The starting design is a 93-residue helical minibinder that lies against a bacterial ABM domain-containing protein. All structures and binding effects described here are computed rather than measured, and may be mistaken.

Target sequence: MSKGNVVLVVNCRIKPGKVEELMAALNANAEAARTTEPGCLQFDVLVDPEDPTRIMYYEVYRDQAAIEAHAQTAHHKTWYTVGPPMLDVRERSDFIRVAP

Starting binder sequence: GADEIIRRMVPALRIIARAVKQGKATYDAMELSFNVNVALSHLYKDRGGSFDPVWEALVNDPDDSPVTPEEYEAALKALREKLREVREAKAAQ

In silico complex, binder last:
Amino acid sequence: MSKGNVVLVVNCRIKPGKVEELMAALNANAEAARTTEPGCLQFDVLVDPEDPTRIMYYEVYRDQAAIEAHAQTAHHKTWYTVGPPMLDVRERSDFIRVAP
Amino acid sequence: GADEIIRRMVPALRIIARAVKQGKATYDAMELSFNVNVALSHLYKDRGGSFDPVWEALVNDPDDSPVTPEEYEAALKALREKLREVREAKAAQ
């Protein structure tokens, strides 16, 4: 077993005044990934119900090759371009999904 | 100092951005560049400025010269060194 599907957990703090714009850009990337990439198995965008600037997104890919394919998509390159200026904090943790 | 870090990091970010456009950058290279951008945004904010115009200029740079493997690896090394320095500085607090 090569390792289960690869999971990326990304915690962010959005800059004040950037919540609407950041979430639109992030959701656009997530939607495109879910609908056009066969190797993207899940892409959830979550928000802290008590703090709209505290978010997390949860991505599941079939394997490392699927992550590299995601990197080369136009929608991920757009996210790469517009996302960083809108964030105060970004921390990614990588996991292997061993279940379900 | 901060000025030296900015001068070293912006050229490295520019090389990676060009590599991204050329399909030569791995996901981890893009991730590293993303995180360094967030860190530099804080440094500019602390100086009363904004990193946004700098980031916009480097991702929209019309230079499409092929990124060489040597430039690419040097840029990655510079960016990794910066993140390590930031992590060590925070751990010392």

The binder's second helix runs across helices and strands of the target, placing Tyr27, Met30 and Phe34 on largely nonpolar surface and Asp28 and Glu31 beside target arginines. The first and third helices add contacts around target Tyr80. Each round alters the incumbent, the best design so far, and changes carry forward only when the variant replaces it.

Round 1. Binder Tyr27 rests against target Leu8, Ile67, Ala71 and His76, with a backbone hydrogen bond to Glu68. What does Tyr27Arg do?

Result: The change is expected to reduce affinity. Arginine forms a salt bridge with target Glu59 but gives up Leu8 and His76 and sits near Arg90 and Arg92. Lost packing and charge repulsion probably outweigh the new pairing.

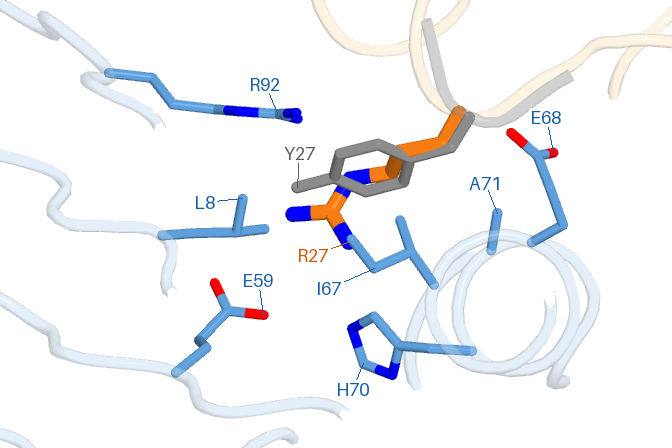
Tyr27Arg is shown with the old side chain in gray, the new one in orange, and target residues including Glu59, Ile67 and Arg92 in blue. Only one of the repeated predictions is pictured each time, with dashes for its possible hydrogen bonds; the text counts only contacts that most of the models share.

Round 2. Binder Met30 fits among target Ala71, His76, Lys77 and Tyr80. How does Met30Trp fare?

Result: It comes out far behind in the prediction. Tryptophan hydrogen-bonds to His76 and keeps Tyr80, but loses Ala71 and Lys77, and binder Val20 also parts from Lys77. The rigid ring seems too bulky for a space that flexible methionine fills.

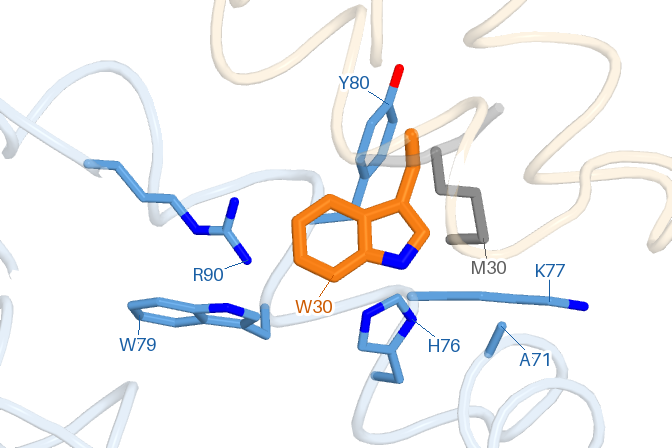
Met30Trp is shown among target Ala71, His76, Lys77 and Tyr80.

Round 3. What happens when Tyr27Gln replaces the binder ring that touches target Leu8, Ile67, Ala71 and His76?

Result: The calculation strongly disfavors it. The variant cannot be placed reliably on the target, so its contacts are unknown. A polar amide is plausibly a poor match for this mostly hydrophobic patch.

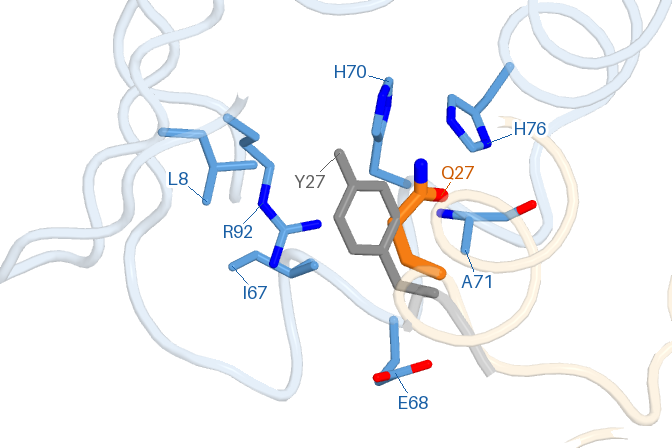
Tyr27Gln, laid onto the earlier design's pose, appears with target Leu8, Ile67, Ala71 and His76.

Round 4. Binder Glu31 forms salt bridges with target Arg90 and Arg92. What follows from shortening it with Glu31Asp?

Result: The variant is predicted to bind more tightly and becomes the incumbent. Aspartate keeps the same partners, while binder Tyr27 gains contact with target His70. The shorter acid may let the helix settle more snugly, with less flexibility to lose on binding.

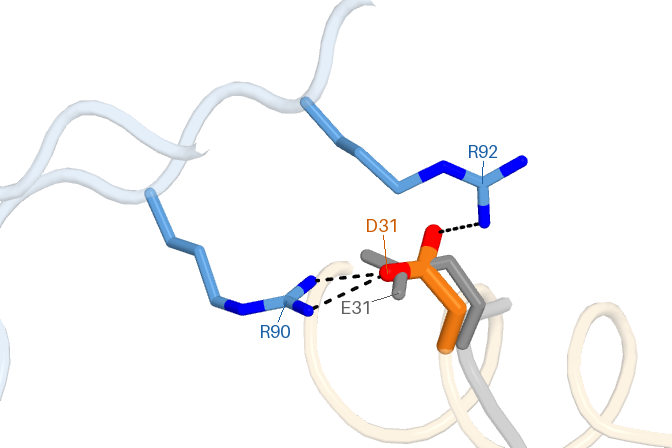
Glu31Asp is shown beside target Arg90 and Arg92.

Round 5. In the binder's second helix, Met30 touches target Ala71, His76, Lys77 and Tyr80, and His42 hydrogen-bonds to the backbone of target Asp88. What is the effect of Met30Trp/His42Tyr?

Result: The pair is predicted to be strongly deleterious. Trp30 keeps only His76 and Tyr80, binder Val20 again loses Lys77, and Tyr42 finds no lasting partner, although binder Lys45 now pairs with Asp88. Given round 2, tryptophan could account for the loss, leaving the role of Tyr42 uncertain.

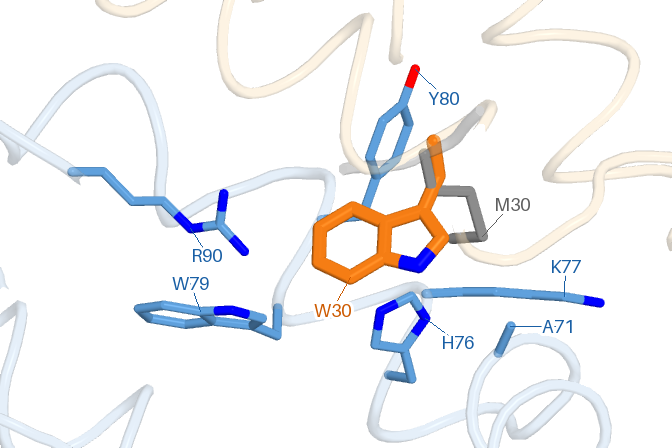
Met30Trp appears with target Ala71, His76, Lys77 and Tyr80.

Round 6. Binder Ile16, in the first helix, grazes target Tyr80, and Ser41, in the second, just reaches target Lys15. How does Ile16Tyr/Ser41Asn compare with the incumbent?

Result: Much weaker binding is predicted. Tyr16 leans on Tyr80 and Asn41 hydrogen-bonds to Lys15, but binder Tyr27 loses target His70 and binder Met30 loses target Lys77. The larger side chains may shift the central helix, though neither can be blamed alone.

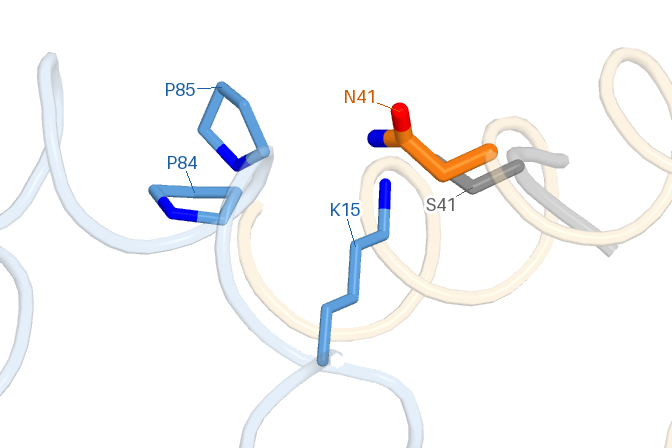
Ser41Asn is shown near target Lys15, Pro84 and Pro85.

Round 7. In the binder's first helix, Val20 lies against target Lys77 and Tyr80, while Lys21 only brushes Lys77. What does Val20Ala/Lys21Val do?

Result: This variant comes out behind in the prediction. Ala20 retains a backbone hydrogen bond to Lys77 but none of valine's packing, and Val21 remains marginal. Binder Met30 also loses target Ala71 and Lys77. Trimming position 20 is a likely cause, but the pair does not isolate it.

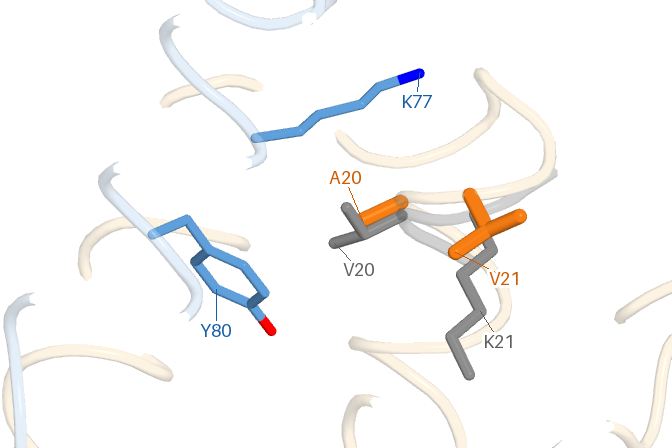
Val20Ala/Lys21Val is shown with target Lys77 and Tyr80.

Round 8. Binder Ala25, in the loop before the second helix, makes a backbone hydrogen bond to target Gln72. What comes of Ala25Tyr?

Result: The change is disfavored by the calculation. Tyrosine contacts target Ala71, Gln72 and Lys77 and adds hydrogen bonds, yet binder Val20 loses its bond to Lys77 and binder Tyr27 leaves target His70. The added contacts apparently come at the expense of the existing fit.

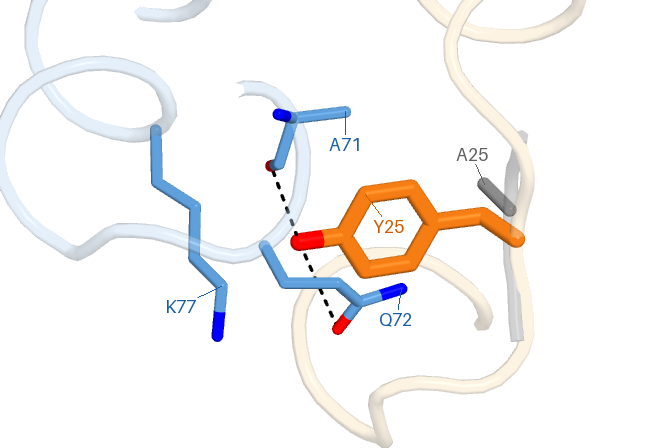
Ala25Tyr appears beside target Ala71, Gln72 and Lys77.

Round 9. Binder Asp52, in the third helix, lies just within reach of target Lys15 and Pro85. What does removing its charge with Asp52Asn do?

Result: The change is predicted to be neutral, and the incumbent stays. Asparagine settles against Pro85, but this peripheral contact seems to add little.

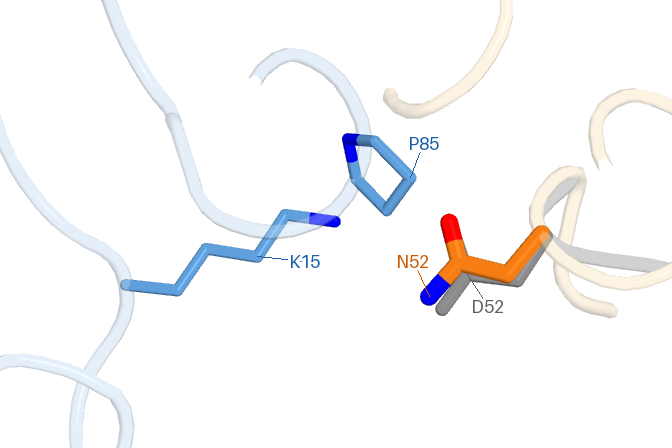
Asp52Asn is shown with target Lys15 and Pro85.

Round 10. Binder Val20 touches target Lys77 and Tyr80, and its backbone hydrogen-bonds to Lys77. How does Val20Trp fare?

Result: It is expected to reduce affinity sharply. Tryptophan still touches both residues, but the hydrogen bond disappears, as do the contacts of binder Tyr27 with target His70 and binder Met30 with Lys77. Together with round 7, this suggests a site sized for valine.

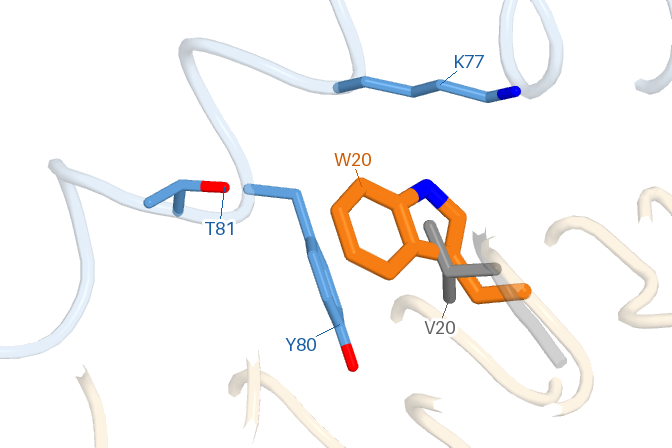
Val20Trp is shown against target Lys77, Tyr80 and Thr81.

Round 11. Binder Phe34 sits among target Trp79, Tyr80, Gly83, Pro84, Leu87 and Arg90. What is the effect of Phe34Met?

Result: The calculation favors it, and Met34 joins Asp31 in the incumbent. Methionine touches only Tyr80, Pro84 and Arg90, and binder Trp55 loses Pro84, so the contacts do not explain the gain. A flexible nonpolar chain may simply fit with less strain.

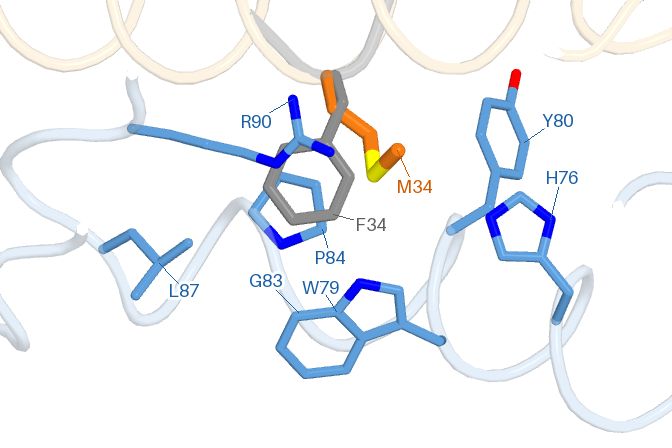
Phe34Met appears among target Trp79, Tyr80, Pro84, Leu87 and Arg90.

Round 12. Binder Ala25 bonds through its backbone to target Gln72, and binder Asp31 pairs with target Arg90 and Arg92. What happens with Ala25Gln/Asp31Trp?

Result: The variant falls far behind in the prediction, with no dependable binding arrangement. Swapping the arginines' acidic partner for a bulky ring is a plausible cause, although Gln25 may contribute.

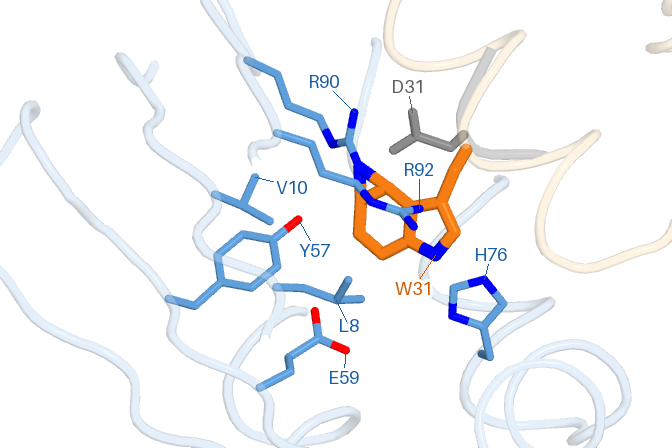
Asp31Trp is shown with target residues including Glu59, His76, Arg90 and Arg92.

Round 13. Binder Ala17, in the first helix, skims target Tyr80, and Val38, in the second, rests on target Asp88. How does Ala17Leu/Val38Phe compare?

Result: It is predicted to bind much more weakly. Leu17 meets Tyr80 and Phe38 reaches target Leu87 and Arg90. Despite further gains elsewhere, binder Val20 and Met30 lose their packing against target Lys77, and binder Tyr27 loses target His70. The combined bulk may tilt the binder away from that end of the site.

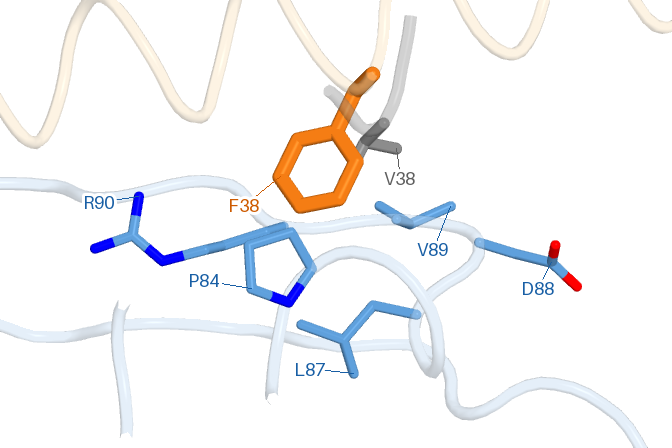
Val38Phe is shown near target Leu87, Asp88 and Arg90.

Round 14. Binder Asp31 pairs with target Arg90 and Arg92, while Tyr44, farther along the same helix, has no regular target partner. What does Asp31Glu/Tyr44Phe do?

Result: The pair is predicted to be deleterious. Glu31 keeps the salt bridges and Phe44 stays off the interface, so the contacts offer no explanation. The outcome does agree with the preference for aspartate in round 4.

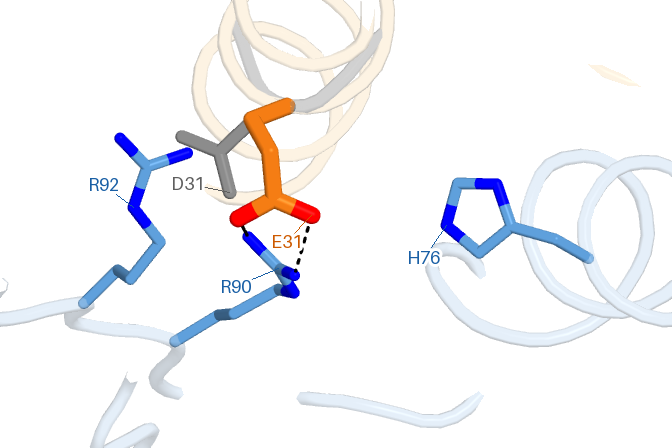
Asp31Glu appears with target His76, Arg90 and Arg92.

Round 15. Binder Leu58, in the third helix, makes no consistent contact with the target. What follows from Leu58Ile?

Result: Predicted affinity is about the same, so the incumbent stands. Isoleucine likewise stays clear of the target, as might be expected of a conservative swap. A hydrogen bond appears between binder Ser41 and target Lys15 without evident benefit.

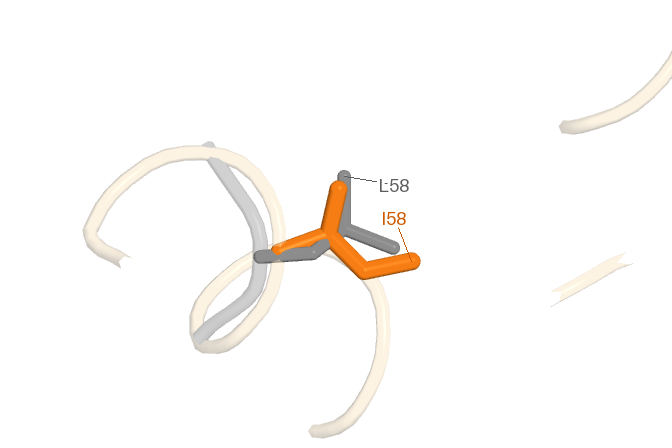
Leu58Ile is shown with no target residue close enough to draw.

Round 16. Binder Arg8 and Leu13 lie in the first helix, neither in sustained contact with the target. How does Arg8Ala/Leu13Gln fare?

Result: The pair is expected to enhance affinity, and both changes enter the incumbent. Neither new residue engages the target, but binder Ser33 and Ser41 gain hydrogen bonds to target Tyr80 and Lys15, respectively. The effect is presumably indirect, perhaps through how the helices sit together, and cannot be assigned to either change.

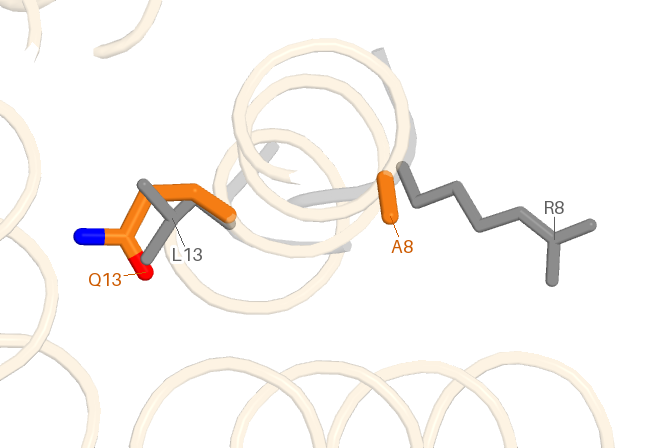
Arg8Ala/Leu13Gln is shown with no target residue near enough to appear.

Round 17. Binder Tyr27 now touches target Leu8, Ile67, His70, Ala71, His76 and Arg92. What is the effect of Tyr27Ile?

Result: The variant comes out level in the prediction, and tyrosine is kept. Isoleucine lies against target Ile67, Glu68 and Ala71 and preserves the backbone bond to Glu68, though binder Asp31 loses its salt bridge to Arg92. Set beside arginine and glutamine, this suggests that hydrophobic character matters more here than an aromatic ring.

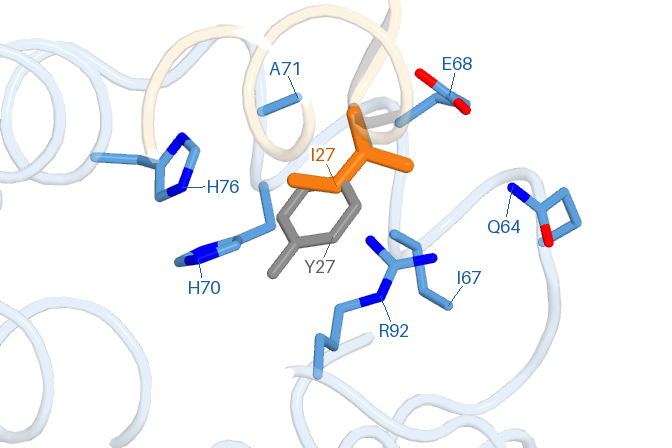
Tyr27Ile is shown among target Ile67, Glu68, His70, Ala71 and Arg92.

The best design overall is the incumbent from round 16, which carries Arg8Ala/Leu13Gln/Glu31Asp/Phe34Met and is predicted to bind much more tightly than the start.

Its sequence: GADEIIRAMVPAQRIIARAVKQGKATYDAMDLSMNVNVALSHLYKDRGGSFDPVWEALVNDPDDSPVTPEEYEAALKALREKLREVREAKAAQ

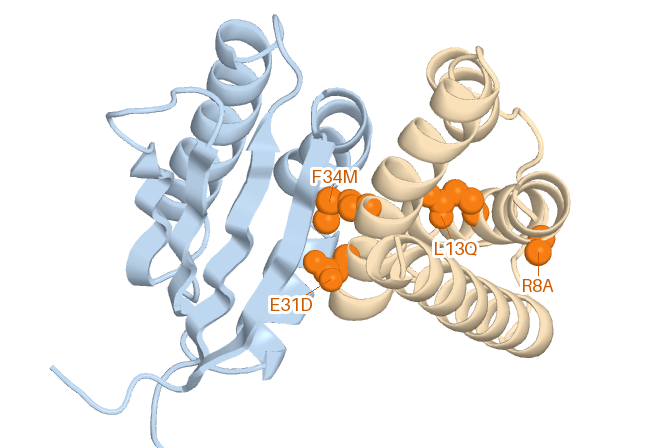
The whole final complex is shown with the target in pale blue, the binder in pale orange, and side chains that differ from the start as orange spheres.

Against this target, the predictions favor a binder whose second helix carries the interface with well-fitted nonpolar side chains and an adjoining acidic patch. They prefer tyrosine or isoleucine at binder position 27, against target Ile67 and Ala71. Around target Tyr80, they prefer methionine to tryptophan at position 30 and to phenylalanine at 34. Aspartate is the favored partner for target Arg90 and Arg92 at position 31, with binder Asp28 alongside. Valine suits position 20, beside target Lys77, while binder Ser33, His42 and Trp55 supply further contacts whose individual worth is untested.

The predictions argue against positive charge or a polar amide at binder position 27, and against large rings at 20, 25 and 30. Paired changes also caution, less conclusively, against shrinking position 20, removing the acid at 31, or adding bulk at 16, 17 and 38. Across these variants, preserving the fit around target His70 and Lys77 tends to be favored over adding contacts with larger side chains.